Shaping a nanobody against a DUF6883 protein

The starting design is a 120-residue nanobody, modelled with all three CDR loops and part of its framework against a DUF6883 domain-containing protein from Cytophagales. Every structure and binding effect described here is computed, not measured.

Target sequence: MHLPNFSNAYIDLKKLSEYCLNDDHPIGKYKARLFKSALNISKEHATILKNEILRKLPTSEAALGGKDHFGIRYSVNIKIVIFEKEAKVCTAWIIKEGESFPRLTSCYIKK

Starting nanobody: QVQLQESGGGLVQPGGSLRLSCAASGFTEDFFEMSWVRQAPGEGREWVSSIFPVGGETFYAKSVKGRFTIARDNVKNTLYLLMDSLKSDDTAVYYCAKARDPEAWQPSSWGQGTQVTVSS

Folding the sequences together gives this model.
């Protein structure tokens, strides 16, 4: 299956620049170091990562993660190529209760 | 609202083992990241390990890789950190943390901590 309503998927850029790609974040910093080593990207490249994730959603397989009081959750494993480097990135999404489009909740380099 | 309670710390000799637990009351969600972080006296917080719920992929700091194992028991709503081959440098207060959508990265979601002391 594909991520429901992927054409309207939303990525808050701060979630990439201030968490997933931020090597000063107390939890996210080790995700950021893996992104640097695997794709040579850091917080300054958040827009590049966002655009590649969105571009790949139509051709990427999604898995249902379940439903909770916040909404319905999905994961999408995406092969990302940036700066001639390639890595598999797991992206986590939610369609919040009362909304119809998916929001990125997190992402990380999949080993 | 999820409450996090760490336990299982204690005094152990170098080379010893401990199992830390983090109970998450109200925790029924299958799809969020959980982490262990530690803080030695006079130091900042150091990330130790994380587990992603979908797929169960695990990540470790270089300083603990091969010695520590993170695990999650969804039936008991409990996160574990299995620590083997403990060294004096592992002495710290250990905290578990939950990434929550939409507040996934805020530090105020830490537990109260459990003390691990490794003394020769």
């Amino acid at each position: 299956m594909h991520l429901p309503n992927f054409s309207n998927a939303y990525i808050d850029l701060k979630k990439l620049s201030e968490y997933c790609l931020n090597d000063d974040h107390p939890i996210g910093k080790y995700k950021a170091r893996l992104f640097k080593s695997a794709l040579n990207i850091s917080k300054e490249h958040a827009t590049i990562l966002k655009n590649e994730i969105l571009r790949k959603l139509p051709t990427s397989e999604a898995a249902l993660g379940g439903k909770d009081h916040f909404g319905i959750r999905y994961s999408v494993n995406i092969k990302i190529v940036i700066f001639e480097k390639e890595a598999k990135v797991c992206t986590a999404w939610i369609i919040k209760e009362g909304e119809s489009f998916p929001r990125l909740t997190s992402c990380y380099i999949k080993k | 609202q999820v409450q996090l309670q760490e336990s299982g710390g204690g005094l152990v000799q170098p080379g010893g083992s401990l199992r830390l637990s983090c109970a998450a009351s109200g925790f029924t969600e299958d799809f969020f990241e959980m982490s262990w972080v530690r803080q030695a006296p006079g130091e900042g917080r150091e990330w130790v390990s994380s587990i992603f719920p979908v797929g169960g992929e695990t990540f470790y700091a270089k300083s603990v890789k091969g010695r520590f194992t993170i695990a999650r028991d969804n039936v008991k709503n409990t996160l574990y950190l299995l620590m083997d081959s403990l060294k004096s440098d592992d002495t710290a207060v250990y905290y578990c943390a939950k990434a929550r959508d939409p507040e996934a990265w805020q530090p105020s979601s830490w537990g109260q901590g459990t003390q691990v002391t490794v003394s020769s």

Numbering runs sequentially along each chain, without an antibody scheme. In CDR1, E29 and F31 rest against target D68 and R73, while E33 makes a hydrogen bond to target Y19 and a salt bridge with K31. CDR2 residues F52, E57 and F59 gather around target Y108. In CDR3, W105 meets target K15, Y19 and H25. Framework W47 lies against target Y30, and framework W110 against target P26 and I27.

Q: In round 1, is the E33M variant predicted to bind better than, worse than, or the same as the starting design?

A: Worse. Methionine can make neither the hydrogen bond to target Y19 nor the salt bridge with K31, which probably explains the setback. The variant cannot be placed reliably on the target, and E33 stays.

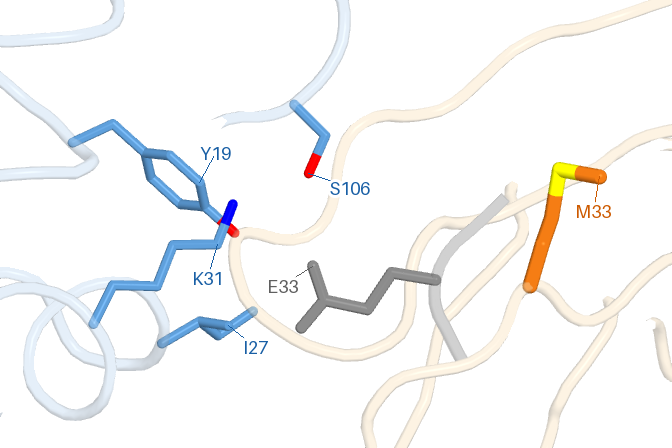
E33M beside target Y19, I27, K31 and S106, with the old side chain gray, the new one orange and target residues blue. Each close-up shows one of several predicted models, with close polar atoms joined by dashes; the discussion ignores those that don't recur across predictions.

Q: In round 2, would the nanobody bind better or worse after F31N?

A: Worse, by prediction. F31 lies against R73 on a target strand, and the small, polar asparagine may cover that long side chain poorly. Its own contacts are unknown because the binding pose is uncertain. F31 stays.

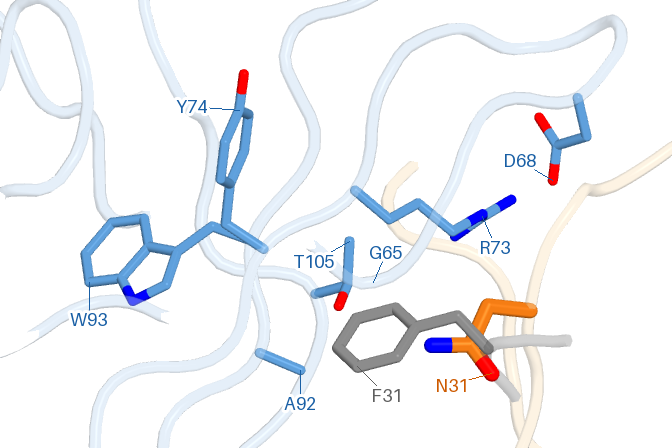
F31N overlaid on the earlier design's pose, near target G65, D68 and R73.

Q: For binding, is A99E in round 3 an improvement or a regression over the running best?

A: A predicted improvement. Alanine in CDR3 only grazes Y19 on a target helix, whereas glutamate reaches far enough to lie against it. Binder P102 also gains contact with target I94, and binder E103 forms a salt bridge with target K96, suggesting that the whole loop seats better. A99E is carried forward.

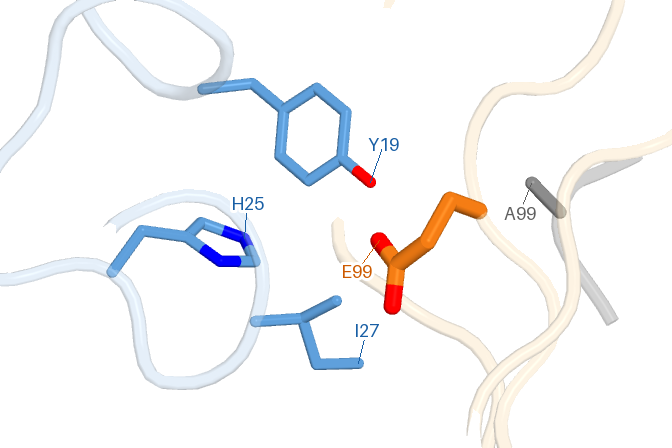
A99E with target Y19, H25 and I27.

Q: Does round 4's F31Q variant bind more tightly than the running best?

A: No, about as tightly in the model. Glutamine trades the ring's contact with target R73 for a backbone hydrogen bond to it and contacts with G66 and D68. Binder F32 takes up the place against target R73, and binder F52 meets target A92. These gains may offset the lost ring, with glutamine perhaps reaching where asparagine cannot. The running best keeps F31.

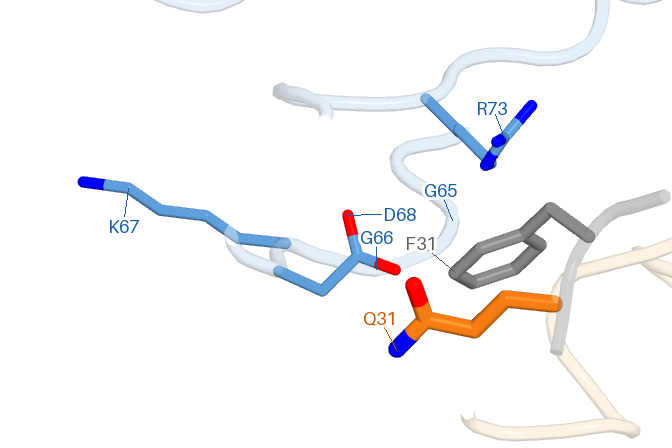
F31Q beside target G66, D68 and R73.

Q: Does the F52P variant of round 5 hold on to the target more tightly?

A: Seemingly not; its predicted grip loosens greatly. In the running best, F52 touches target K31 and Y108. Proline has little reach and restricts the backbone, so it may both empty this site and distort CDR2. No dependable pose emerges, and the change is dropped.

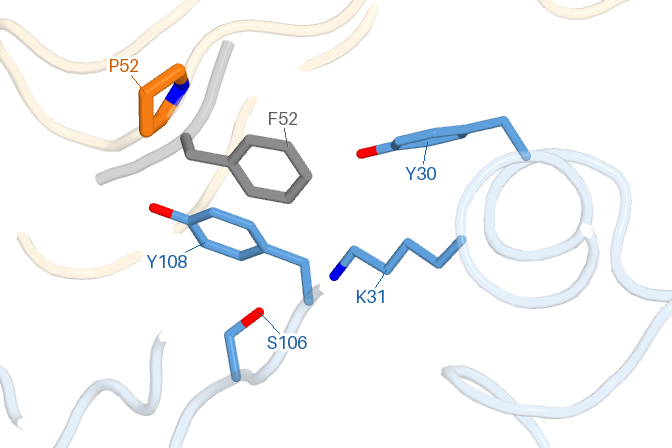
F52P superimposed on the earlier design's pose, with target Y30, K31, S106 and Y108.

Q: Rank round 6's P102F against the running best: which binds more strongly?

A: The variant is predicted to be stronger. Proline touches target F70 and I94, while phenylalanine touches F70 and K96. Next door, binder D101 gains a salt bridge with target R73 and contact with T105. An aromatic ring plausibly suits the target's phenyl ring and lysine stem, and removing proline may let CDR3 adjust. P102F is kept.

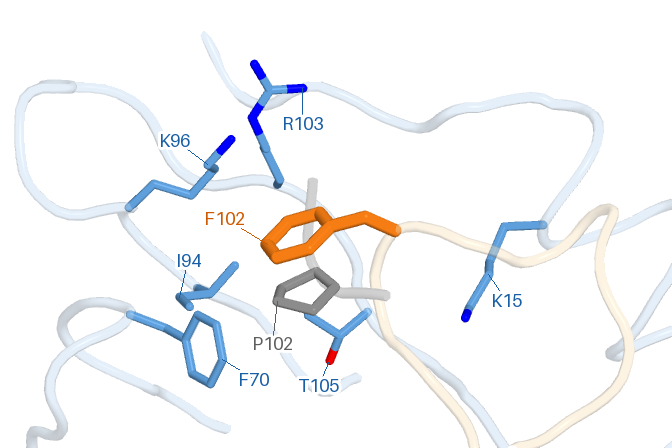
P102F among target F70, I94, K96 and R103.

Q: In round 7, is F59Y better, worse, or the same as the running best for binding?

A: Far worse, as computed. The ring still meets target Y30 but exchanges Y108 for L34. Binder F31 loses target D68, and binder F52 swaps target S106 for K31. The added hydroxyl may fit poorly here and push the interface out of line. F59 stays.

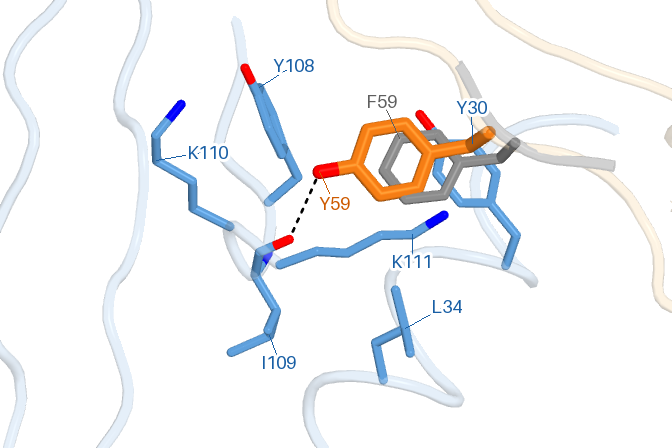
F59Y with target Y30, L34 and Y108.

Q: Would the nanobody bind better or worse after F52N in round 8?

A: Much worse, the prediction says. Phenylalanine spans target strand residues A92, S106 and Y108. Asparagine keeps only Y108, to which it adds a hydrogen bond. That bond apparently cannot replace the lost nonpolar surface, and the change is discarded.

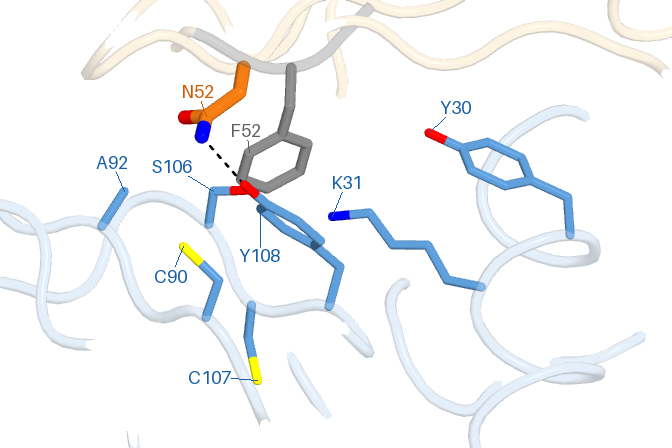
F52N facing target A92, S106 and Y108.

Q: Is round 9's F52W an improvement or a regression in binding?

A: A predicted regression. Tryptophan retains target A92, S106 and Y108 and adds C90 and C107. Binder E99 gains a salt bridge with target K15, while binder F32 loses target F70. The bulkier ring may crowd the site, though the contacts alone do not explain the result. The running best is unchanged.

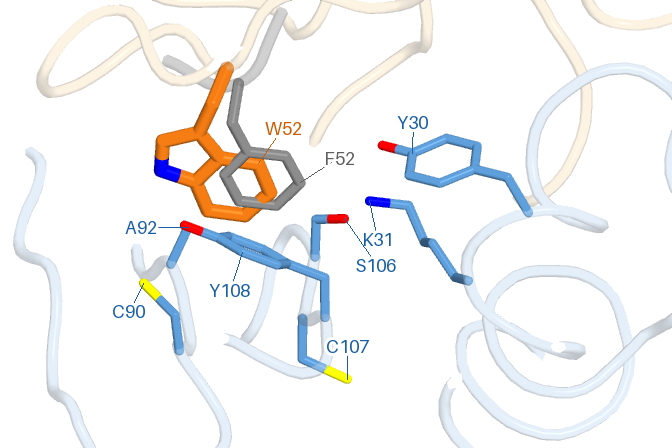
F52W beside target C90, A92, S106, C107 and Y108.

Q: In round 10, does T58G bind more tightly than the running best does?

A: No, less tightly in the model. Neither residue keeps a steady contact with the target, yet CDR1 suffers: F31 loses target R73, F32 loses target F70, and E33 loses a hydrogen bond to target Y30. Glycine's flexibility may unsettle CDR2 and alter how the nanobody sits. T58 stays.

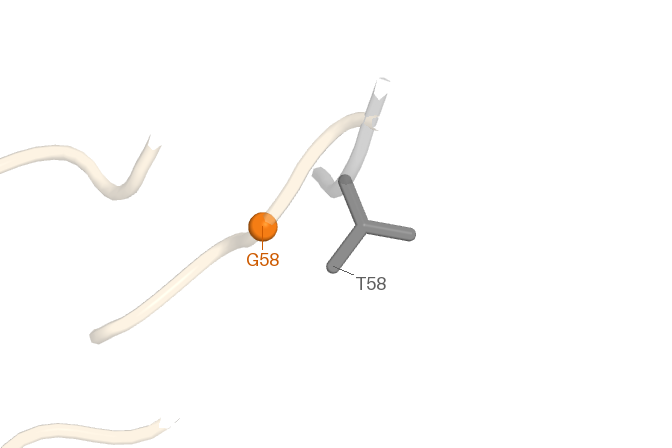
T58G, with no target residue near enough to show.

Q: Does the V54F/E57D variant of round 11 hold on more tightly?

A: Seemingly yes, by prediction. At position 54, phenylalanine keeps valine's contact with target G65 and extends to R73. At 57, aspartate still rests against target Y108, now with a hydrogen bond to it and a salt bridge with K110. Both the broader ring and the shorter acid may help, but this round cannot divide the credit. Both are carried forward.

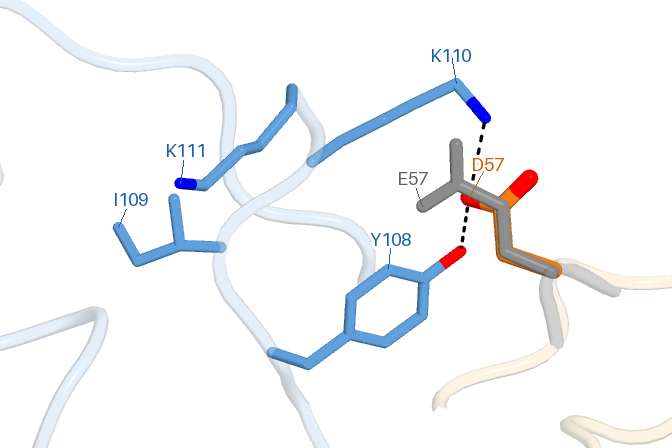
E57D with target Y108, I109, K110 and K111.

Q: Rank S108D, in round 12, against the running best: which binds more strongly?

A: Neither; their computed binding looks equivalent. Binder position 108 has no lasting target contact as serine or aspartate, which may explain the tolerance. Binder F102, A104 and W105 pick up target R103, Y19 and E18 respectively, without evident benefit. Serine stays.

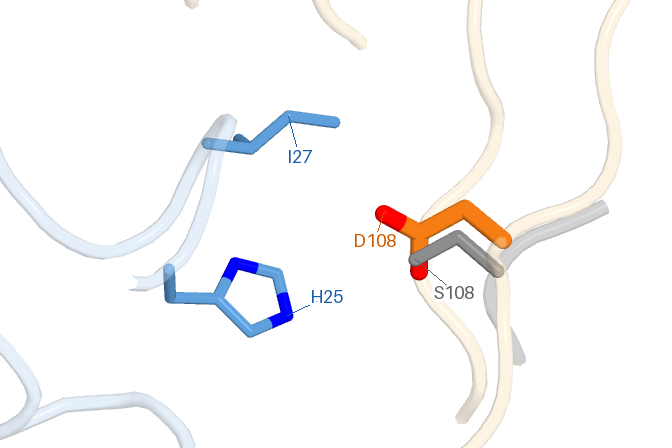
Binder change S108D with target H25 and I27.

Q: Is F52M in round 13 better, worse, or the same as the running best for binding?

A: Better, as modelled. Phenylalanine now touches target C90, A92, S106, C107 and Y108, whereas methionine touches K31 and Y108. Binder E33 and P53 gain contact with target S106, and binder D57 gains a backbone hydrogen bond to target Y108. In exchange, binder F32 loses target F70 and R73, and E33 loses its bond to target Y30. A slimmer, flexible side chain that remains hydrophobic may let its neighbours settle closer. F52M is kept.

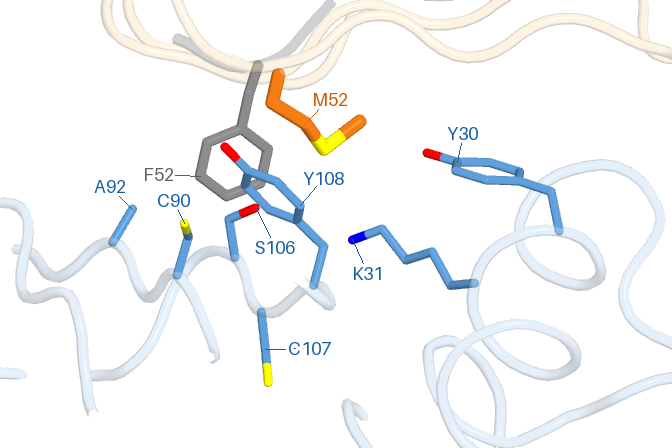
F52M among target K31, A92, S106 and Y108.

Q: In round 14, would binding be better or worse after G26I?

A: Neither; it is expected to be similar. Glycine and isoleucine both just brush H69 in a target loop, so this CDR1 position seems peripheral. Binder F32 gains target R73 and binder A104 gains target K15 and Y19, while binder P53 loses target S106. G26 stays.

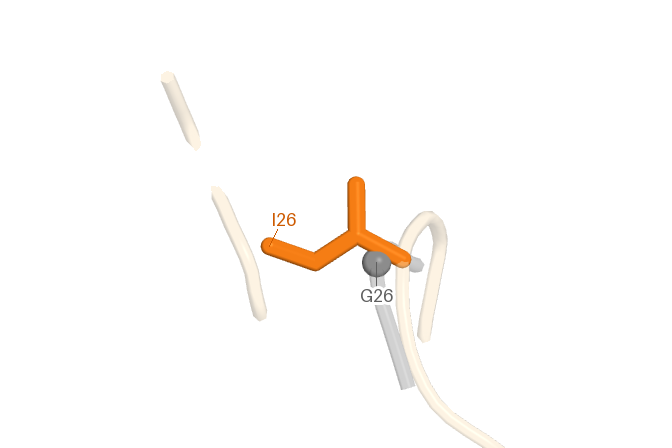
G26I, with no target residue close enough to appear.

Q: For binding, is round 15's E33W/D101N an improvement or a regression?

A: A large predicted regression, with no trustworthy pose. In the running best, E33 hydrogen-bonds to target Y19 and S106 and pairs with K31. Binder D101 pairs with target R73, touches T105 and makes a backbone hydrogen bond to K15. Removing both charges while adding a bulky ring probably disrupts this network, though the share due to D101N is unknown. Neither change is kept.

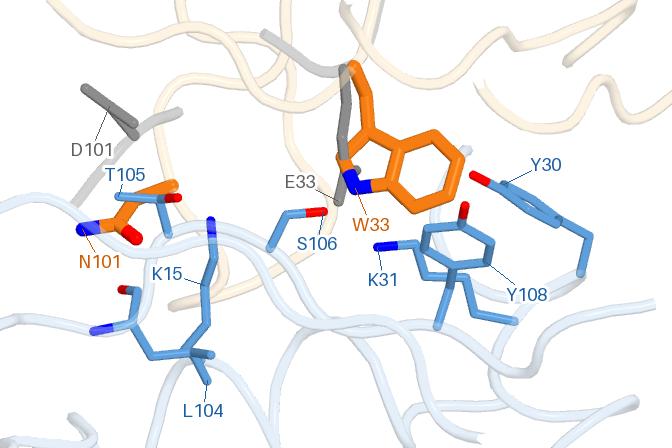
E33W/D101N laid over the earlier design's pose, with target K15, K31, T105 and S106.

Q: Does F54G in round 16 bind more tightly than the running best?

A: No, less tightly by prediction. Glycine gives up the ring's contacts with target G65 and R73. Binder D57 also loses its hold on target K111, and its bond to target Y108 is no longer a backbone one. The ring therefore seems to contribute in its own right, perhaps also by steadying CDR2. F54 stays.

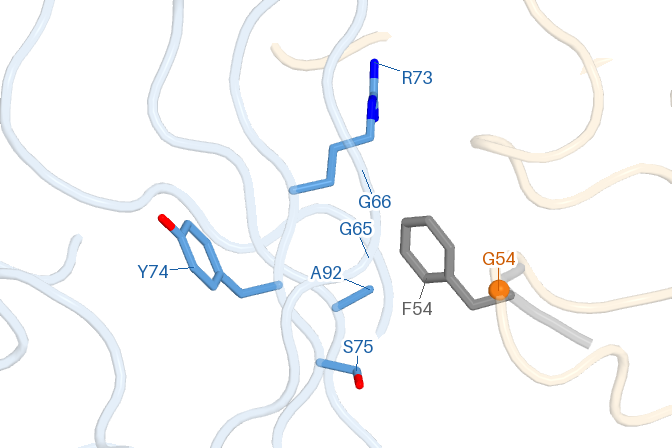
F54G beside target G65, G66 and R73.

The best design overall carries F52M/V54F/E57D/A99E/P102F and is predicted to bind far better than the start.

Final nanobody: QVQLQESGGGLVQPGGSLRLSCAASGFTEDFFEMSWVRQAPGEGREWVSSIMPFGGDTFYAKSVKGRFTIARDNVKNTLYLLMDSLKSDDTAVYYCAKERDFEAWQPSSWGQGTQVTVSS

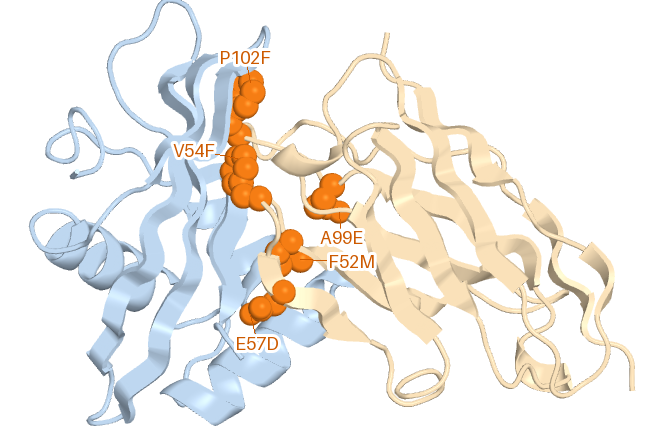
The whole final complex, with the target pale blue, the binder pale orange and side chains that differ from the start as orange spheres.

The predictions favor a binder that meets this target's lysines, arginine and tyrosines with well-placed acids: E33 for target K31 and Y19, D57 for target K110 and Y108, E99 against target Y19, D101 for target R73, and E103 for target K96. They also favor hydrophobic cover, with flexible methionine at 52 between target K31 and Y108, F54 over target G65 and R73, F59 against target Y30 and Y108, and F102 beside target F70. Binder position 31 accepts phenylalanine or glutamine, while the changes tried at binder 26 and 108 make little difference.

The same predictions argue against removing the acid at 33, or placing asparagine at 31, tyrosine at 59, or glycine at 54 or 58. At 52 they disfavor proline, asparagine and tryptophan, suggesting that a nonpolar side chain that fits matters more than one that touches the most.